# Mutating a nanobody against a response regulatory domain

Our target is a response regulatory domain-containing protein from Methylobacteriaceae: MDTLHTEPHVALIVEDEQYVRELAGALLEETELDVVEVETAEAALAYLKEQGGEVAMMFVDVRLPGEMDGVQLAKAACTLWPTMRIVLTSGDPDAASDDLPDCVTFMPKPWRGLDLLVQAERAIRDPQPPVT

Our starting binder is this nanobody, numbered sequentially rather than by an antibody scheme: QVQLQESGGGLVQAGGSLRLSCTTSGFTSSIRLLSWFRQAPGEEREFVGAIRLRGGSTYYADSVKGRFTISRDNAKNTFYLQMNSLKTEDTAVYYCAADDPDSTIGDYPSYWGQGTQVTVSS

Folding the sequences together gives this model.
Amino acid sequence: MDTLHTEPHVALIVEDEQYVRELAGALLEETELDVVEVETAEAALAYLKEQGGEVAMMFVDVRLPGEMDGVQLAKAACTLWPTMRIVLTSGDPDAASDDLPDCVTFMPKPWRGLDLLVQAERAIRDPQPPVT
Amino acid sequence: QVQLQESGGGLVQAGGSLRLSCTTSGFTSSIRLLSWFRQAPGEEREFVGAIRLRGGSTYYADSVKGRFTISRDNAKNTFYLQMNSLKTEDTAVYYCAADDPDSTIGDYPSYWGQGTQVTVSS
């Protein structure tokens, strides 16, 4: 085996609603990804600054406490960690407005566990290509 | 068919302890999380804690962390909420709840027990 295809191995969940955060975590534990959970965009950025190369997928709710919301986080993460797949979820359909970058997949609420698992599979098998 | 039934509620003095039980049936392999919620009069239902069915990891709201413990008896399809150092603020109807991830997932679980009243007197 000349090539190792396991470098990113983390699913980062960014969700302030504890029930939803732990349910998403319980689902993603069924995948090959190691689950990391945070409650704010600021905590997500702190994690990504240290471990961003290990993150295959970020699952982020638009509404988060603090100054940065999930859309702002998704845009920053798309620029700074371009190979990571980003799944943005919201109960507001207008959150999928024209400003979302191509690296972001919008998954409206309510969602199904299968929808999240499909995105995890994409992150494992088909990571975002690097620029160039 | 998923069914949840709570028991063990009652009246207890502040500082006391109480253990709630949640008996489950009809859990499919798709159920991943068992949660406890509570609702005080005039308030919305509030997350208390959860246990992942795989691995048994537990999670708690800050308001109860260190005082409440969730556990599972695999042999009896029963989950417990051990509540210690109870405060009057803990007075609420307590619910156990679960979600089937193969159906639509919103901000609240799909399956709920009927609730059990906990009253903490000063």
């Amino acid at each position: 085996m000349d090539t190792l295809h396991t470098e990113p191995h983390v699913a980062l969940i960014v969700e302030d609603e504890q029930y939803v955060r732990e349910l998403a975590g319980a689902l993603l534990e069924e995948t090959e990804l190691d689950v990391v959970e945070v409650e704010t965009a600021e905590a997500a950025l702190a994690y990504l600054k240290e471990q961003g190369g290990e993150v295959a997928m970020m699952f982020v709710d638009v509404r988060l406490p603090g100054e940065m919301d999930g859309v702002q986080l998704a845009k920053a993460a798309c620029t700074l960690w371009p190979t990571m797949r980003i799944v943005l979820t919201s109960g507001d359909p207008d959150a999928a407005s024209d400003d979302l970058p191509d690296c972001v997949t919008f998954m409206p609420k309510p969602w199904r566990g299968l929808d999240l698992l499909v995105q995890a599979e994409r992150a494992i098998r088909d990571p975002q290509p690097p620029v160039t | 068919q998923v069914q949840l039934q709570e028991s063990g509620g009652g009246l207890v003095q502040a500082g006391g302890s109480l253990r709630l039980s949640c008996t489950t049936s009809g859990f499919t392999s798709s159920i991943r999380l068992l949660s406890w919620f509570r609702q005080a009069p005039g308030e919305e239902r509030e997350f208390v804690g959860a246990i992942r069915l795989r691995g048994g990891s537990t999670y708690y709201a800050d308001s109860v962390k260190g005082r409440f413990t969730i556990s599972r008896d695999n042999a009896k399809n029963t989950f417990y909420l051990q509540m210690n150092s109870l405060k009057t603020e803990d007075t609420a109807v307590y619910y156990c709840a679960a979600d089937d991830p193969d159906s639509t997932i919103g901000d609240y679980p799909s399956y709920w027990g009927q609730g059990t009243q906990v009253t903490v007197s000063s």

The site centres on a target helix bearing aromatic Y19, hydrophobic L23, A26 and L27, and acidic E22, E29 and E30. Beside it runs the target's loop from K109 to R112. The nanobody's CDR1 and CDR2 face the helix, while CDR3 spans helix and loop. All structures and changes in binding here are computed, not measured. Each mutant is built on the running best and compared with it.

1. Per the model, R52→N with D99→L probably impairs recognition severely. Binder R52 had salt bridges to target E22, E29 and E37, and binder D99 a hydrogen bond to target Y19. The mutant cannot be placed reliably, so its contacts are unknown.

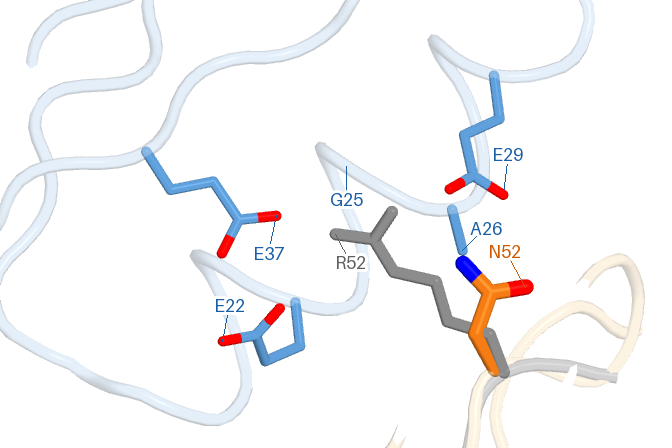
R52→N overlaid on the earlier pose near target E22, E29 and E37, with the old side chain gray, the new orange and target residues blue. Dashes in these pictures mark polar contacts in a single prediction; the discussion ignores those that don't recur across predictions.

2. L33→F with S103→G: predicted binding deteriorates sharply. Phenylalanine keeps target L23 but trades Y19 and E22 for A26, and binder R52 loses its bridges to target E22 and E37. Binder position 103 only grazes the target either way, so the bulky ring may be the trouble.

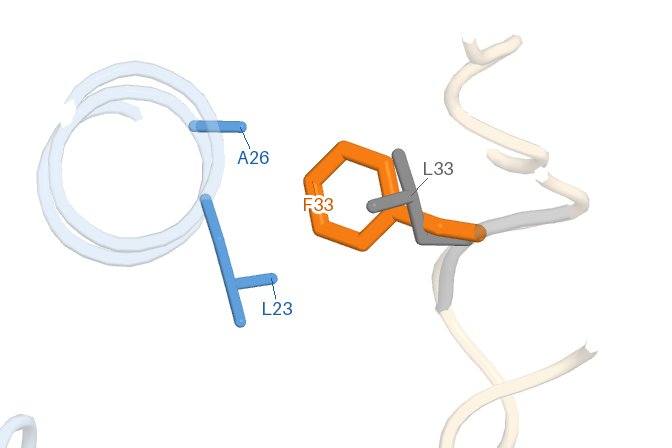
L33→F near target L23 and A26, with the old binder laid onto the new pose.

3. P109→Q is predicted to be highly unfavorable for binding. The proline rested against target Y19, and with glutamine no dependable pose emerges. Proline's rigid ring may both support that tyrosine and shape CDR3.

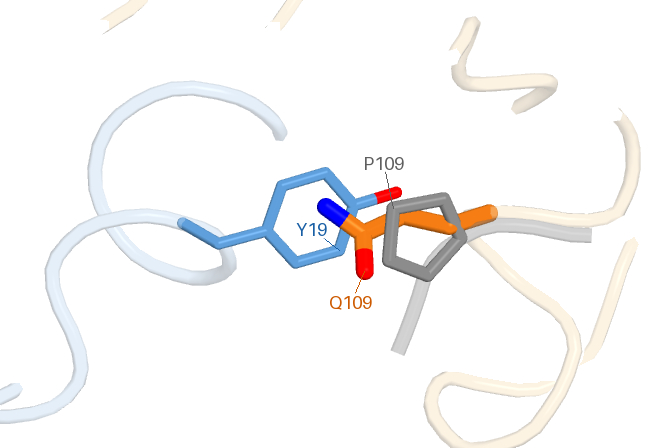
P109→Q overlaid on the earlier pose, beside target Y19.

4. The mutant with S35→A and D99→L is computed to lower affinity greatly. Both original side chains met target Y19, and neither replacement can hydrogen-bond to it. That is a plausible cost, though there is no trustworthy pose to check.

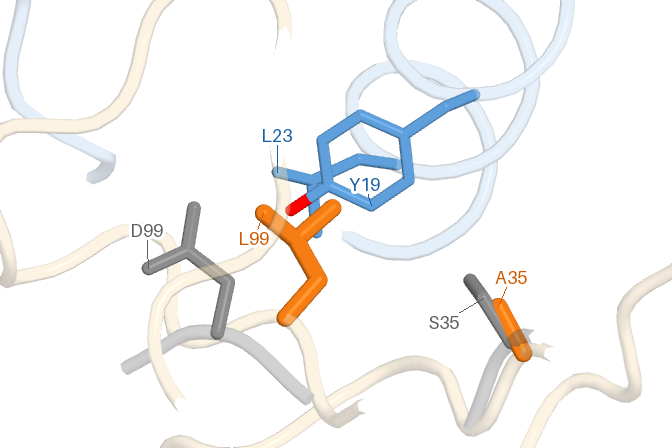
S35→A and D99→L overlaid on the earlier pose, near target Y19 and L23.

5. G55→R with T104→V, modelled against the target, gives a gain in affinity. Glycine had no steady contact, whereas arginine forms a salt bridge with target E29 and hydrogen-bonds to its backbone. Valine sits more loosely on target P110 than threonine did. The added charge may explain the gain, but neither mutation is tested alone. Both enter the running best.

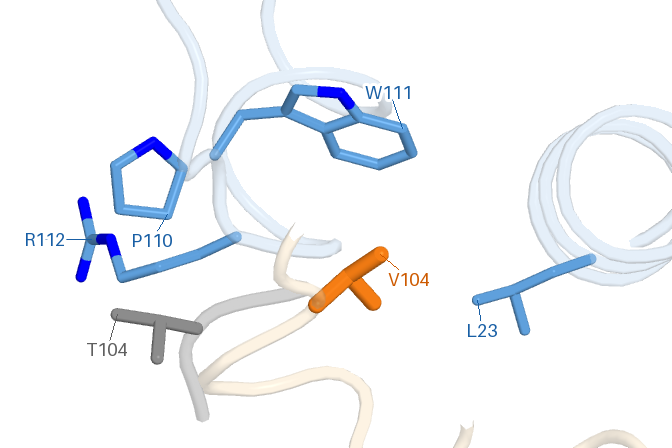
T104→V near target L23, P110, W111 and R112.

6. Per the model, L33→I with Y108→W probably weakens recognition drastically. Isoleucine keeps target E22 and L23 but loses Y19, which binder position 108 only brushes before and after. Leucine's exact shape may matter, although the larger tryptophan could also contribute.

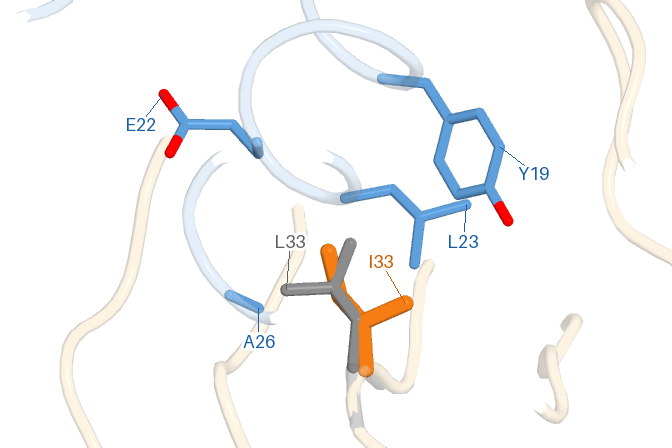
L33→I near target Y19, E22, L23 and A26.

7. D99→L alone: predicted binding falls far below the running best. Aspartate lay against target L23, and leucine, despite that hydrophobic neighbour, yields no reliable pose. This mutation could therefore suffice to explain mutants 1 and 4.

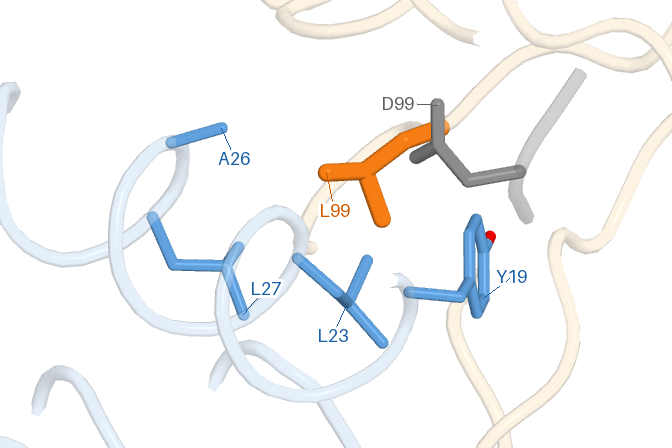
D99→L near target Y19, L23, A26 and L27.

8. R32→Y with Y108→M is predicted to be roughly neutral. Tyrosine gives up the salt bridge to target E30 and packs against L27, perhaps an even exchange, though binder P101 also loses its backbone bond to target G113. Methionine, like its predecessor, skims target Y19. Neither mutation is kept.

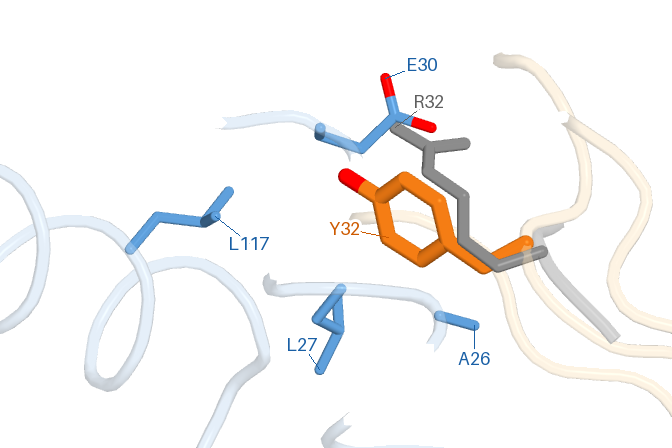
R32→Y near target L27 and E30.

9. P101→F is computed to be affinity-enhancing. Proline packed against target L27; phenylalanine also reaches E30, L114 and L117. Its backbone now bonds to target L114, while binder S103 takes over the bond to target G113. Fuller coverage of this hydrophobic patch may help, as may the backbone NH that proline lacks. This becomes the running best.

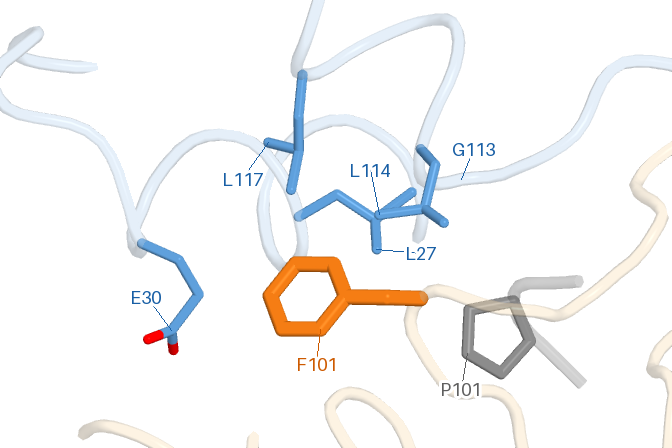
P101→F near target L27, E30, G113, L114 and L117.

10. S57→T with D100→G brings a modelled gain in affinity. Binder position 57 has no steady contact either way, and position 100 stays at the edge of contact near target L27, so contacts do not explain this. Glycine might relax the loop or remove a charge from an acidic neighbourhood. Both mutations are carried forward.

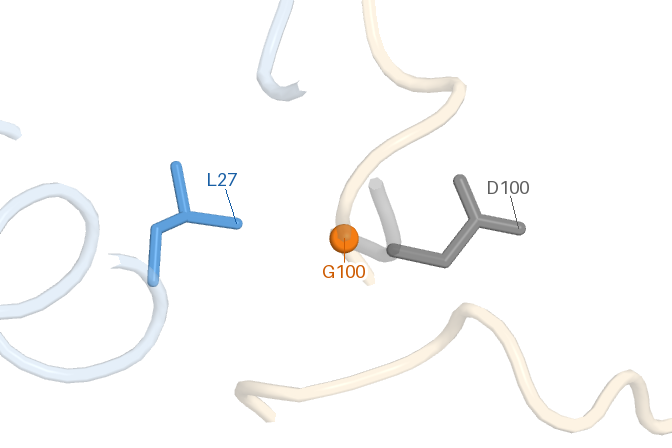
D100→G beside target L27.

11. Per the model, R52→K with F101→T probably leaves recognition intact. Lysine preserves the salt bridges to target E22, E29 and E37, suggesting that charge is what counts. Threonine loses target L27 and E30 but retains L117 and the packing and backbone bond with L114. The running best stands.

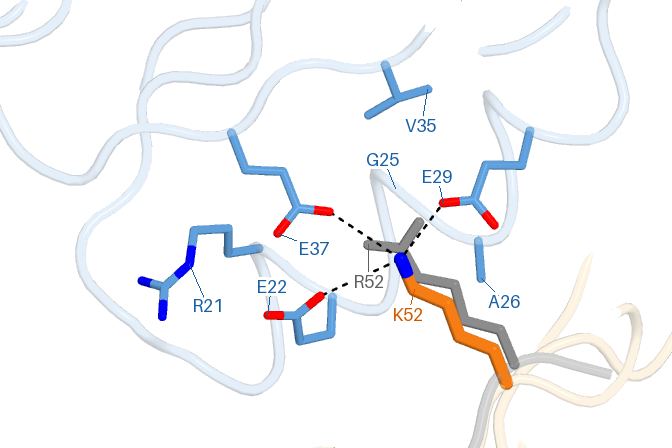
R52→K near target E22, E29 and E37.

12. Y59→D with G100→A: predicted binding holds about steady. Aspartate still touches target E22 and adds a hydrogen bond to Q18, possibly offset by repulsion from E22. Alanine loses glycine's faint contacts. Neither is adopted.

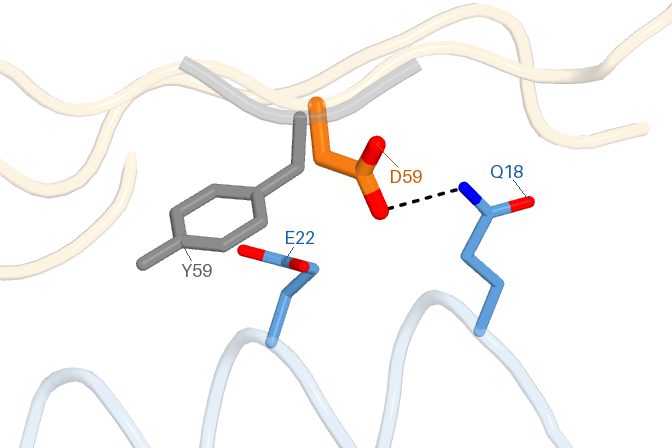
Y59→D near target Q18 and E22.

13. F101→V is expected to be about neutral for binding. Valine lets go of target L27 and E30, yet keeps the packing on L114 and L117 and the backbone bonds to G113 and L114. The aromatic ring thus seems dispensable, though the running best retains it.

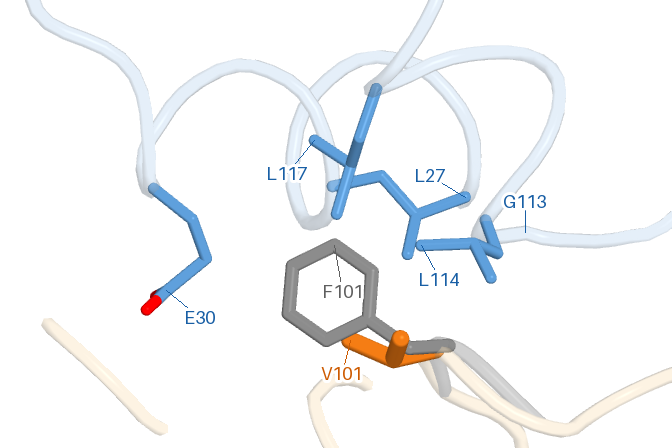
F101→V near target L27, E30, G113, L114 and L117.

14. The mutant with F101→K and P109→D is predicted to be affinity-lowering. Lysine keeps the backbone bonds and adds a salt bridge to target E30. Aspartate, however, loses proline's contact with target Y19, and binder D107 loses its bridge to target K109. Given mutant 3, removing the proline is the likelier cause.

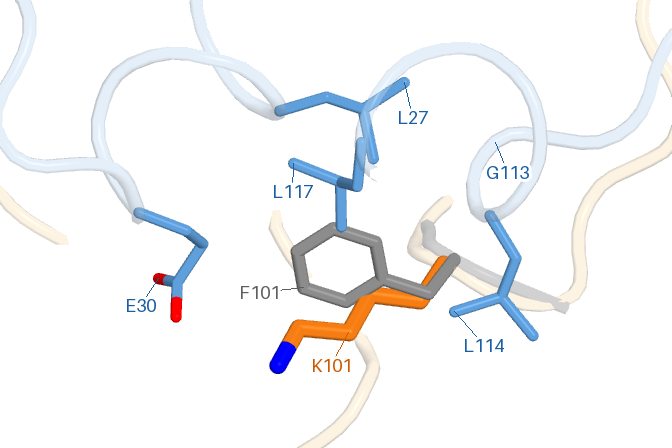
F101→K near target E30, G113, L114 and L117.

15. L33→H with R55→F, modelled against the target, shows a loss in affinity. Histidine drops target E22, and binder D99 stops packing against target Y19. Phenylalanine leans on target E29, which arginine by now only grazed. Either a polar ring in a hydrophobic spot or the lost positive charge could be responsible.

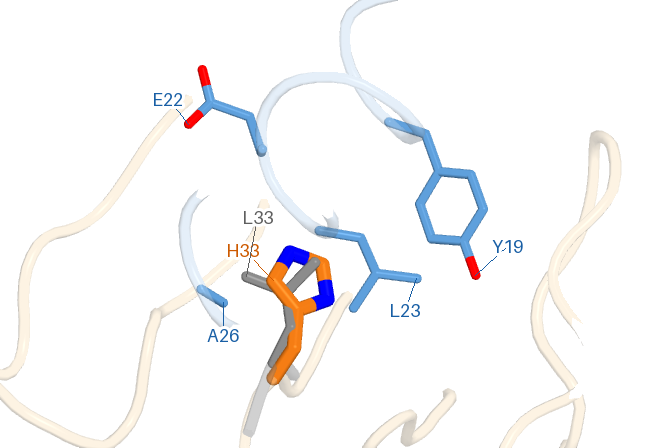
L33→H near target Y19, E22, L23 and A26.

16. Per the model, R52→N with I105→M probably impairs recognition. Asparagine replaces arginine's salt bridges with just a hydrogen bond to target E29. Methionine keeps target L23 and W111 but loses R112. Since lysine was tolerated at binder position 52, the missing charge is the leading suspect.

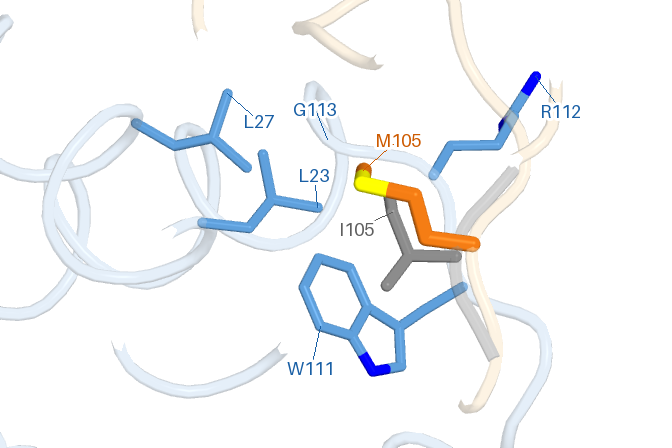
I105→M near target L23, W111 and R112.

17. D99→K with I105→L: predicted binding deteriorates. Lysine loses the hydrogen bond to target Y19, and leucine slips from target L23 and W111 toward P110. Binder F101 and S103 also lose their backbone bonds to the target, suggesting that one or both mutations shift CDR3.

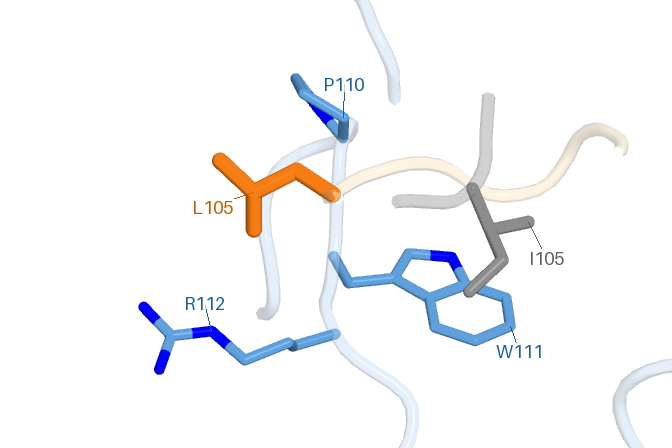
I105→L near target P110, W111 and R112, with the old binder laid onto the new pose.

18. R52→H with P109→H is computed to be strongly unfavorable. Binder H52, probably uncharged, hydrogen-bonds to target E29 but forms no salt bridges, and binder H109 loses proline's hold on target Y19. The two losses may compound.

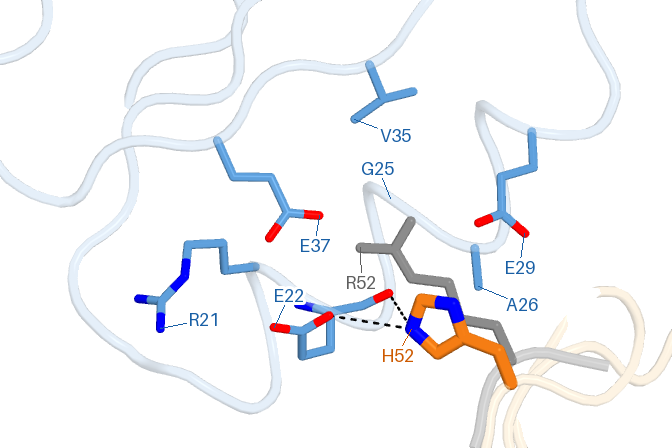
R52→H near target E22, A26, E29 and E37.

The overall best is mutant 10, carrying G55→R, S57→T, D100→G, P101→F and T104→V. Its interface is modelled with confidence, and it is predicted to bind far better than the start.

Here is its sequence: QVQLQESGGGLVQAGGSLRLSCTTSGFTSSIRLLSWFRQAPGEEREFVGAIRLRRGTTYYADSVKGRFTISRDNAKNTFYLQMNSLKTEDTAVYYCAADGFDSVIGDYPSYWGQGTQVTVSS

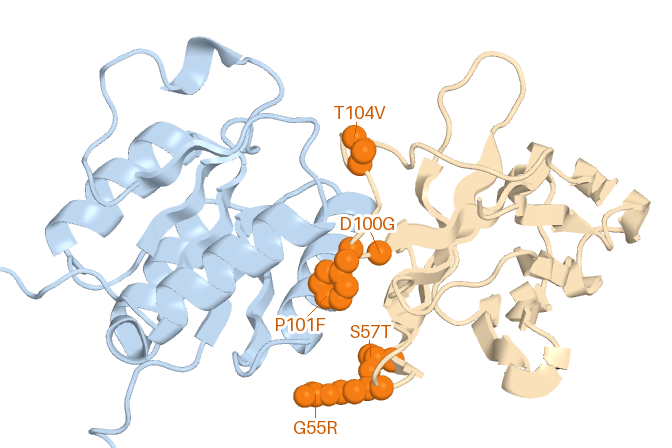
The final complex, with the target pale blue, the binder pale orange and side chains that differ from the start as orange spheres.

So what does this target want? Around target Y19 and L23, the predictions favor leucine at binder position 33, aspartate at 99 and proline at 109, with framework F37 and F47 also lining the tyrosine. Facing target E22, E29 and E37, they favor arginine or lysine at binder position 52, and a further arginine at 55 may help.

In CDR3, position 101 does well with phenylalanine or valine, which pack against target L114 and L117 while making backbone hydrogen bonds. Binder position 100 seems to suit a small, uncharged residue, and 105 an isoleucine against target L23 and W111.

The clearest things to avoid in these predictions are leucine at binder position 99 and glutamine at 109, each tested alone. Removing the charge at 52, or reshaping binder L33 or I105, also looks costly, although that evidence comes only from paired mutations.